Sequence changes in a minibinder and their predicted effects at the interface

The target is a DUF4240 domain-containing protein from Lentzea, possibly a single domain of it.

Target sequence: MLSALHRGHKPEDLPLLRFLAEQEALCRGNSQGLGEQAALAGFLLAEHRRPEDVWRHFAIKRANFDTGCAYDVEHLLAAGVAATVDHVRASDHPDRDEVLELLDLSLDEDDLEDWFEHRREWFGA

Starting minibinder sequence: SSEFKFNSNLYGYEFEIVLKTKEEIKKALKMLQEIKKKSDNSSVKFYLPETGEYVSFSEFLEVLEKRIKELEQ

The two are predicted to dock like this:
Amino acid sequence: MLSALHRGHKPEDLPLLRFLAEQEALCRGNSQGLGEQAALAGFLLAEHRRPEDVWRHFAIKRANFDTGCAYDVEHLLAAGVAATVDHVRASDHPDRDEVLELLDLSLDEDDLEDWFEHRREWFGA
Amino acid sequence: SSEFKFNSNLYGYEFEIVLKTKEEIKKALKMLQEIKKKSDNSSVKFYLPETGEYVSFSEFLEVLEKRIKELEQ
């Protein structure tokens, strides 16, 4: 737990994590499966909790059939359920309506934090 | 052809990246230049499978620039 959290929370690493996540989306679009790299890059990016990264997470989730199934929607909601939905609603991004439909869930902020705790245990234990 | 592979090591995790076109290499260069300018990641290293070498961030940018020039010839 501590090593994964410690490793993934340096603010100066955010731009590099964004680069890595974008590269993983491209890689997954040309292959099958989610893969350990995409799952990890996605989670490390999600830990920074930035609403604007919803589009990077969506790019991974839509990259192939397996990422669509296995890349949890909680990645997209990383900034918070309400904060993320508000960000998407305010956006003129071409995928706006598709992401709003995807995020039409009964998941609340406590469910989201539980997901992060379990995910940290998965990568960090 | 245009394919260029490298690895980025972050927190002990190794991320393999494949850039398949000149346009992808140019985009990666631009993004990495902005990253280097905005952050104190001077200890970041990149692994080049083709040579078996680890290079600094600055050296890696030079590698990408050289590759782009080669592809424009």

Every structure and outcome here is a computational prediction, with nothing measured in the laboratory.

The first candidate carries S39K, at a binder loop serine that rests against target E12. It ranks worse than the starting sequence, which remains the working design. Lysine might seem a natural partner for glutamate, but the complex cannot be modelled reliably, so no contacts explain the loss.

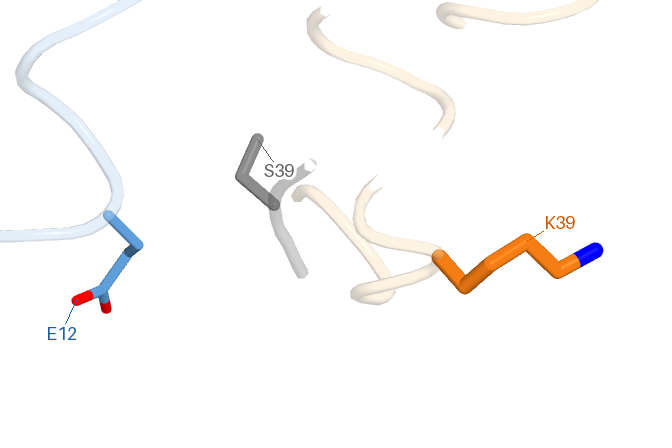
S39K overlaid on the earlier pose near target E12, with the old side chain gray, the new one orange and the target blue. Throughout, dashed lines are the polar contacts of just the one model drawn; the text follows the consensus of the predictions, so the two can differ.

The next candidate combines Y13F, I17V, M31E and N41F. Binder Y13 touches target L40, I17 meets target L20 and Q23, and M31 lies against target F19, while N41 has no steady partner. The set is predicted to boost binding and becomes the working design. F13 adds target M1 and L5, and F41 reaches target E12 and L16. This extra nonpolar coverage may outweigh V17 losing target L20 and E31 sitting near the like charge of target E22.

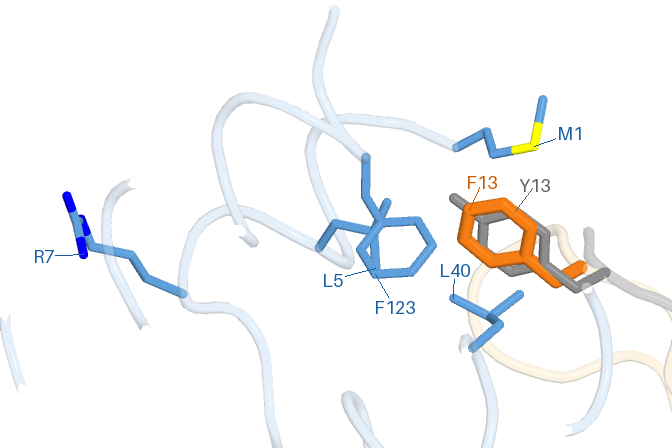
Y13F with target M1, L5, R7, L40 and F123.

S8M, Y11L and F15S come next. Binder S8 contacts target L20, Y11 hydrogen-bonds to target D13 and the K10 backbone, and F15 covers target L20, Q37, L40, A41 and L44. The candidate ranks worse. M8 gains target L16 and F19, but L11 makes neither hydrogen bond and S15 retains only target L20. Uncovering the largely nonpolar patch beneath the phenylalanine is a plausible cost.

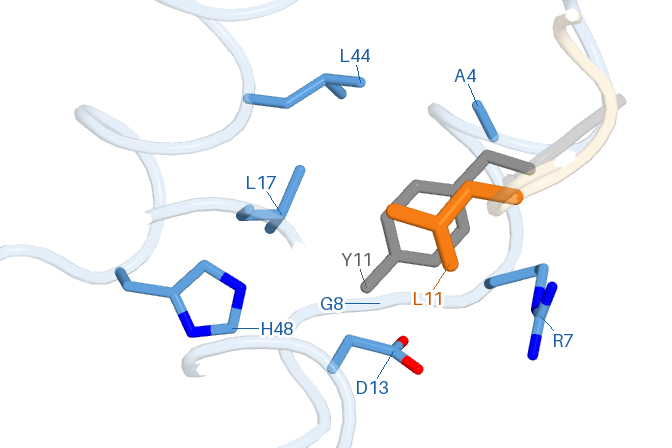
Y11L with target A4, R7, G8, D13, L17 and L44.

Y11G removes the same hydrogen-bonding tyrosine, while E14S replaces a strand residue that grazes target Q37. The pair ranks better and is carried forward. G11 only brushes target A4, but neighbouring binder L10 gains target L16 and L20. The tyrosine's hydrogen bonds thus appear dispensable, and a more flexible loop may let the leucine settle against the target.

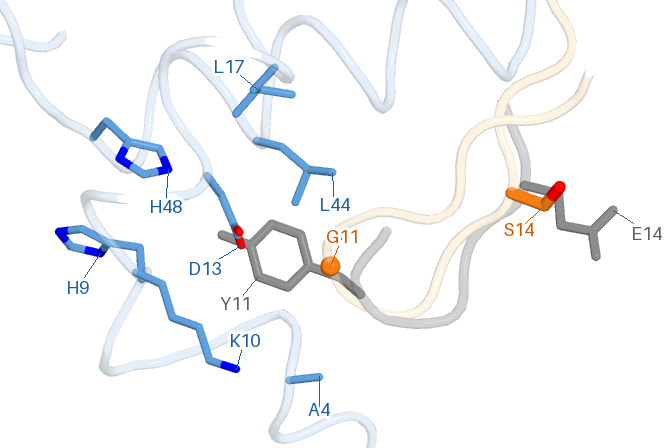
Y11G and E14S with target A4, K10, D13, L17 and L44.

Another candidate joins G11M, F13I, E31D and L32I. Binder G11 lies near target A4, F13 contacts target L5, L40 and L44, and helix residues E31 and L32 meet target F19. Predicted binding diminishes sharply. M11 reaches target A4 and L44, but I13 keeps only target L40, and binder S8, L10 and F15 all lose contact area. Removing the aromatic ring may loosen the strands' fit, though its effect is not isolated.

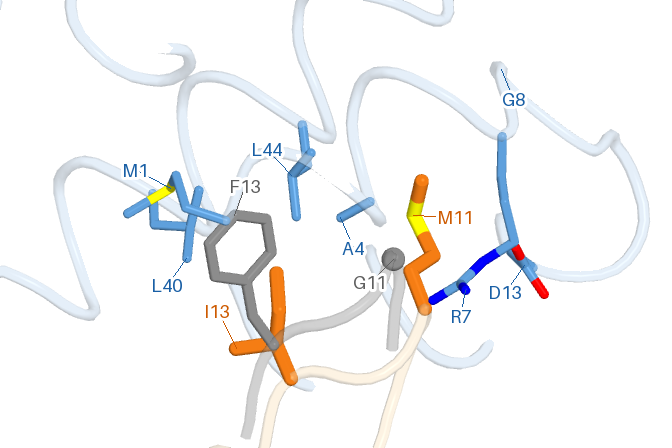
F13I and G11M with target M1, A4, L40 and L44.

I25Q alone changes a residue of the binder's first helix that has no lasting contact with the target. It is predicted to boost binding and joins the working design. Q25 has no steady partner either, so the contacts do not explain the gain.

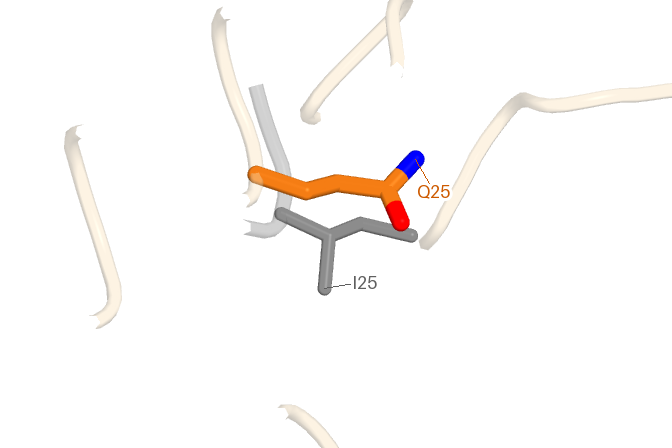
I25Q, with no target residue close enough to draw.

S8W, F13L, E16D and K20R are then applied together. Binder S8 and F13 touch target L20 and L40 respectively, E16 makes a backbone hydrogen bond to target Q37, and K20 skims target N30. This combination ranks far worse. The hydrogen bond survives and W8, L13 and R20 extend their contacts, but binder L10 loses target L20 and binder I35 loses target F19. The bulky tryptophan may be displacing its neighbours.

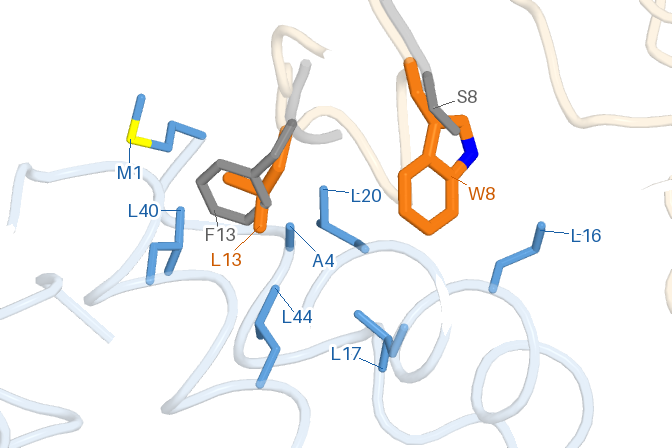
F13L and S8W with target M1, A4, L16, L20 and L40.

F13M, F15M and V17M alter the second strand, where the original residues together cover target L20, Q23, Q37, L40, A41 and L44; the accompanying K38V replaces a lysine lying against target P15. The candidate is predicted to diminish binding greatly. M17 gains target L20, but M15 loses target L40 and L44, and V38 hardly reaches target P15. Flexible methionines may fit this surface less snugly than the rings they replace.

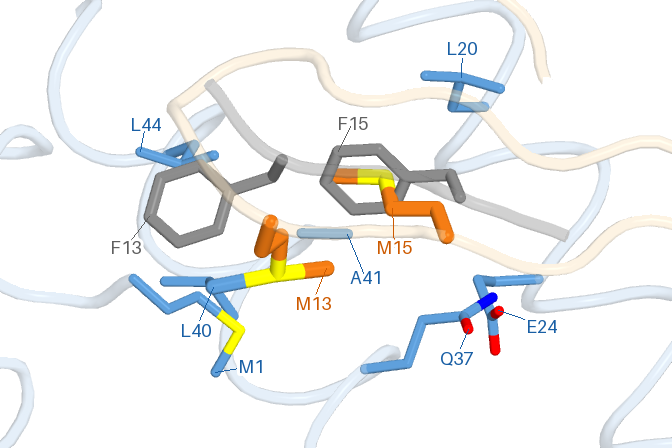
F15M and F13M with target L20, Q37, L40, A41 and L44.

The following candidate has L10W, A28D and E31R. Binder L10 nestles among target D13, L16, L17 and L20, A28 touches target F19, and E31 sits near target E22. It ranks far worse. R31 forms a salt bridge with target E22 but also approaches the positive target R56, and the binder adopts a different pose, with W10 against target F19. The leucine's site may be too small for tryptophan, and aspartate probably suits the target's aromatic ring poorly.

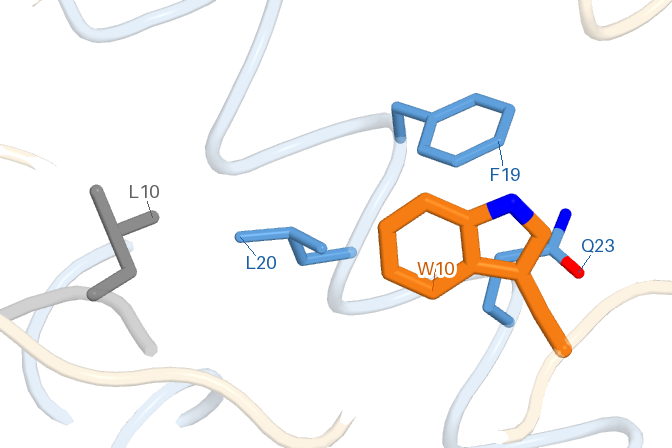
L10W with target F19, L20 and Q23, the old binder overlaid on the new pose.

F13Q, A28G, E31K and L32I change the binder ring that touches target L40, the glutamate near target E22, and the alanine and leucine against target F19. A large drop in binding is predicted. K31 makes a salt bridge to target E22, while G28 nearly loses target F19 and Q13 puts a polar group on target L40. Charge pairing apparently cannot offset the thinner nonpolar packing.

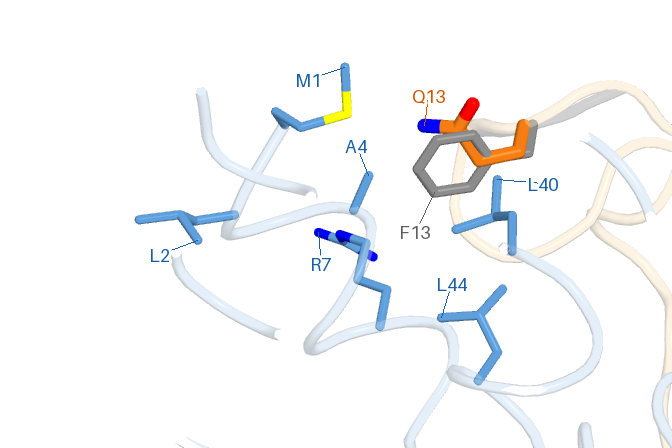
F13Q with target M1, A4, L40 and L44.

K20E, E31P and L32N affect binder residues that respectively graze target N30, neighbour target E22 and rest on target F19. The result ranks far worse, and no dependable arrangement of the complex emerges. On general grounds, proline could disrupt the first helix, while asparagine removes part of its hydrophobic face.

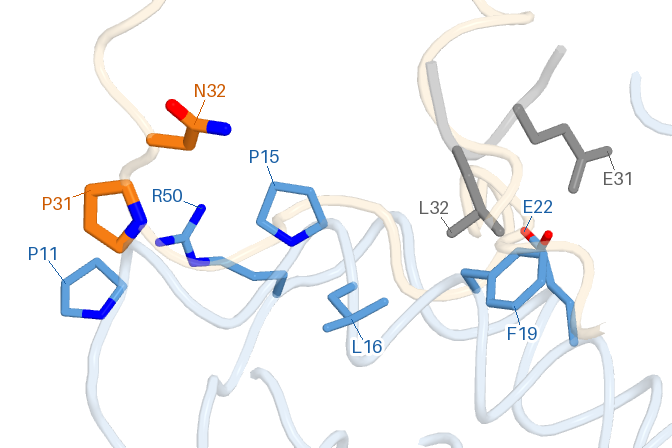
E31P and L32N overlaid on the earlier pose, with target P15, L16, F19 and E22.

F6Y and K20Y modify binder residues in only glancing contact with target F19 and N30 respectively. Together they are predicted to diminish binding substantially. Y6 brushes target F19 and Q23, and Y20 sits more firmly against target N30. These modest differences do not account for so large a loss.

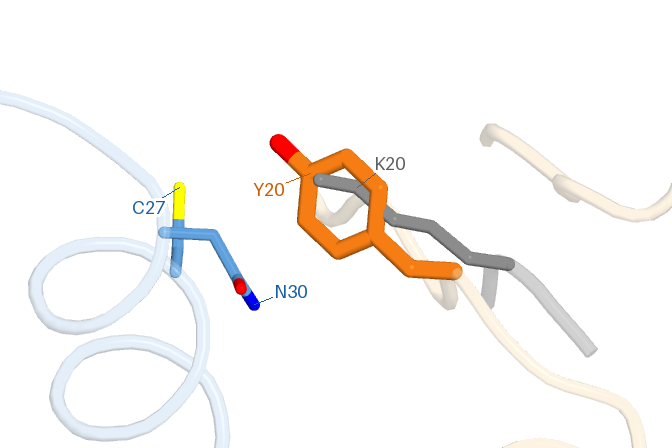
K20Y with target C27 and N30.

The next mutations are S8V, F15L and K38E. Binder S8 touches target L20, F15 spans target L20, Q37, L40, A41 and L44, and K38 meets target P15. This candidate ranks better and becomes the working design. V8 contacts both target L16 and L20, L15 keeps target Q37, L40 and A41, and E38 stays on target P15. Binder F13 now reaches target F123 and A125. Valine plausibly suits both the strand and the leucines opposite, although no single mutation can be credited.

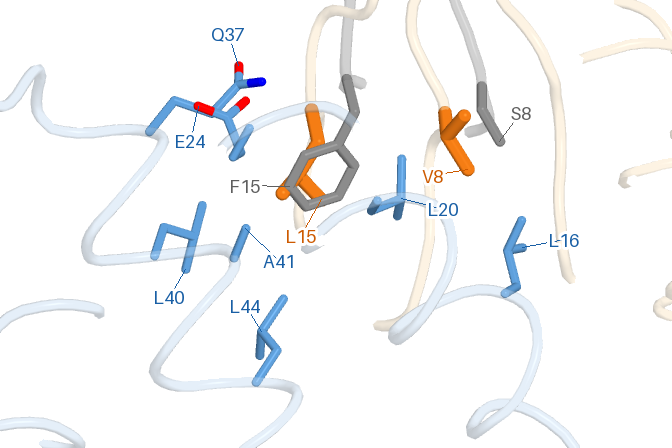
F15L and S8V with target L16, L20, Q37, L40 and A41.

S14P, E16L, E31L and S39G follow. Binder S14 grazes target Q37, to which E16 bonds through its backbone; E31 lies on target F19, and S39 skims target E12. Expected binding falls steeply. The backbone bond persists, but L31 scarcely meets target F19, binder V8 loses target L16, and binder L10 loses target D13 and L17. Proline may distort the second strand and, through it, the first.

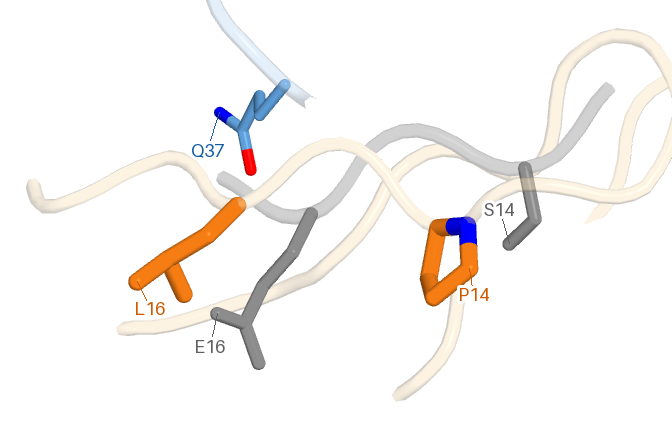
E16L and S14P with target Q37.

S14L, V44L and F57W enlarge the binder serine near target Q37 and the valine and phenylalanine that touch target L16. The candidate ranks far worse. W57 holds target L16, but L44 only brushes it and binder V8 loses it, while binder F13 leaves target L44 and F123. Crowding around target L16 is a possible cause.

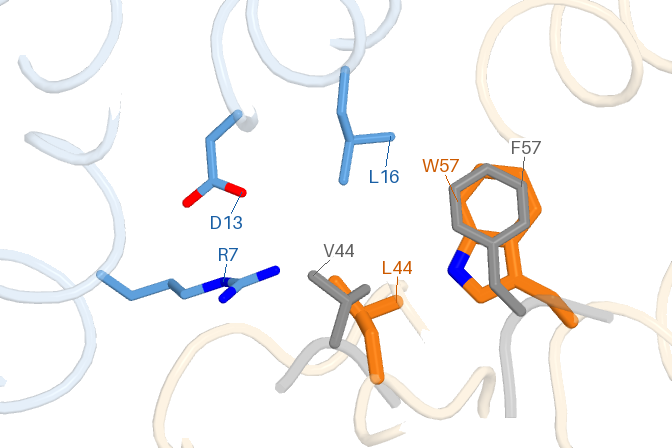
V44L and F57W with target R7, D13 and L16.

A further candidate carries L15Y, K20D, E31Q and I35V. Binder L15 contacts target Q37, L40 and A41, K20 grazes target N30, E31 meets target F19, and I35 spans target P15, L16 and F19. It is predicted to diminish binding. Q31 hydrogen-bonds to target E22, but Y15 trades target L40 for L20, V35 falls short of target F19, and binder F13 loses target L44, F123 and A125. The lost packing seems to outweigh the new bond.

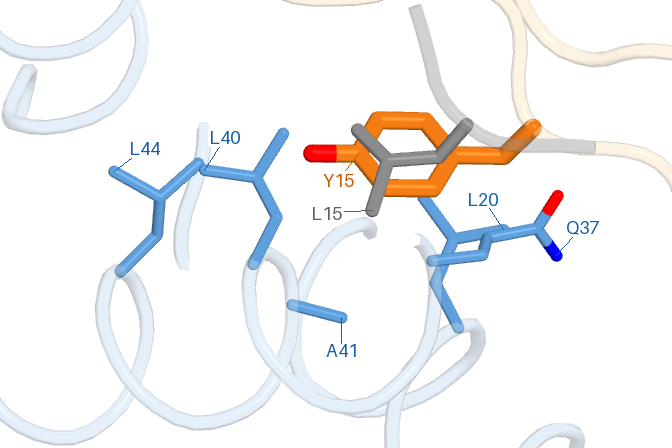
L15Y with target L20, Q37, L40, A41 and L44.

E16D, L19D and E38D introduce aspartates where the binder bonds through its backbone to target Q37, brushes target Q23 and touches target P15, respectively. The set ranks far worse, and the binder cannot be placed with confidence. Aspartate is a poor strand former, so the second strand may be destabilised, but there are no contacts to check this against.

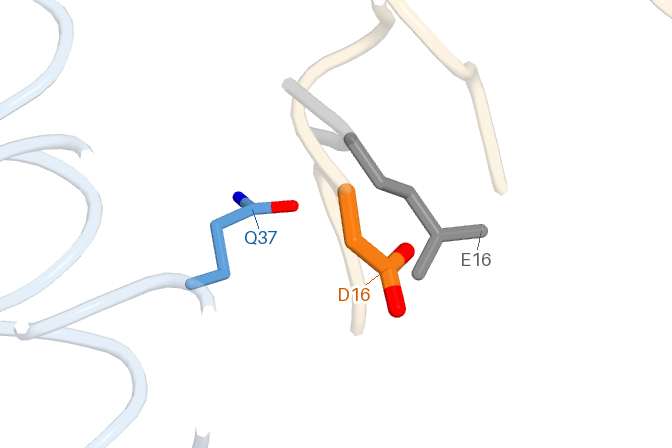
E16D overlaid on the earlier pose, with target Q37.

A28L, I35L and F41E are tried together. Binder A28 touches target F19, I35 covers target P15, L16 and F19, and F41 lies against target E12 and L16. Modelled binding diminishes greatly. The pose shifts: L35 contacts target E12 instead, E41 has no steady partner, and binder V8 loses target L16 and L20. The glutamate may be repelled by target E12 and D13, and the leucines may change how the helix sits.

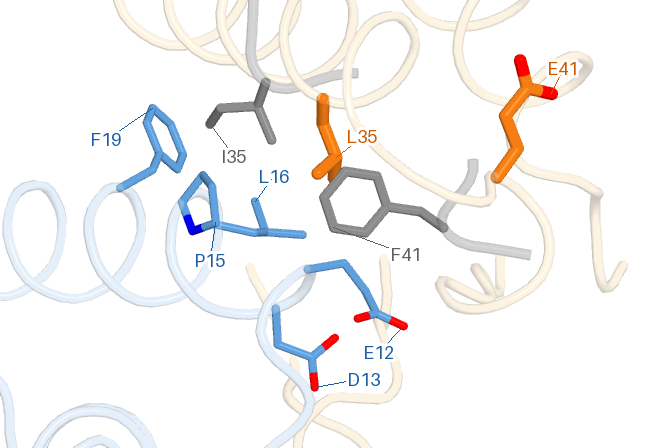
I35L and F41E with target E12, D13, P15, L16 and F19.

F13Y adds a hydroxyl to the binder ring contacting target L40, L44, F123 and A125, and E24Q neutralises a binder helix residue with no steady partner. The ranking is essentially unchanged, so neither mutation is kept. Y13 loses target A125 but hydrogen-bonds to the target F123 backbone, and Q24 touches target L26. Either aromatic ring appears acceptable here.

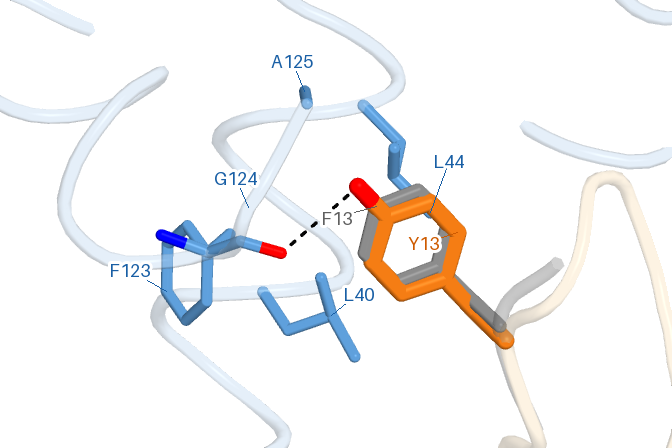
F13Y with target L40, L44, F123, G124 and A125.

The best design overall carries S8V, Y11G, Y13F, E14S, F15L, I17V, I25Q, M31E, K38E and N41F. It ranks far better than the starting design, and its interface is predicted with confidence.

Final sequence: SSEFKFNVNLGGFSLEVVLKTKEEQKKALKELQEIKKESDFSSVKFYLPETGEYVSFSEFLEVLEKRIKELEQ

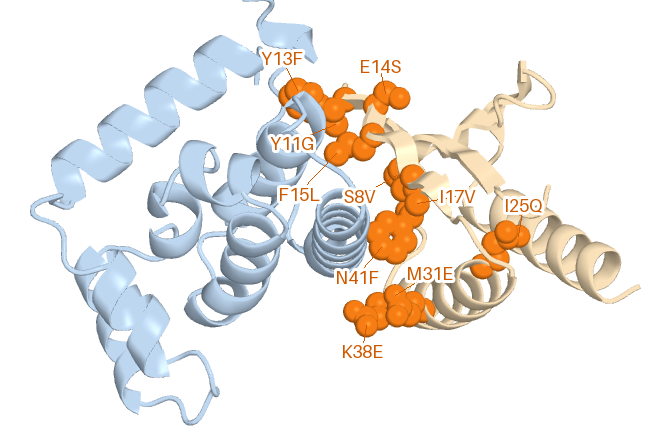
The final complex, with the target pale blue, the binder pale orange and side chains that differ from the start as orange spheres.

The predictions favor a binder that covers this target's hydrophobic helical surface with closely sized nonpolar side chains. On the first strand, V8 and L10 cover target L16, L17 and L20. On the second, phenylalanine or tyrosine at position 13 meets target L40, L44 and F123, leucine at 15 meets target L40 and A41, and the backbone at 16 bonds to target Q37. Binder A28, L32 and I35 gather around target F19, while binder F41, V44 and F57 close in on target L16. Glycine at binder position 11 and glutamine at 25 are also favored despite little direct contact, and only the glutamine's benefit is shown in isolation.

The predictions disfavor candidates with tryptophan at binder position 8, 10 or 57, a nonaromatic residue at 13, proline within a strand or helix, or polar replacements at 15, 28, 32 or 41. Since those mutations come in groups, each warning is an inference. No candidate that pairs binder position 31 with target E22 through a salt bridge or hydrogen bond ranks better, which suggests that such bonds are not worth gaining at the expense of hydrophobic fit.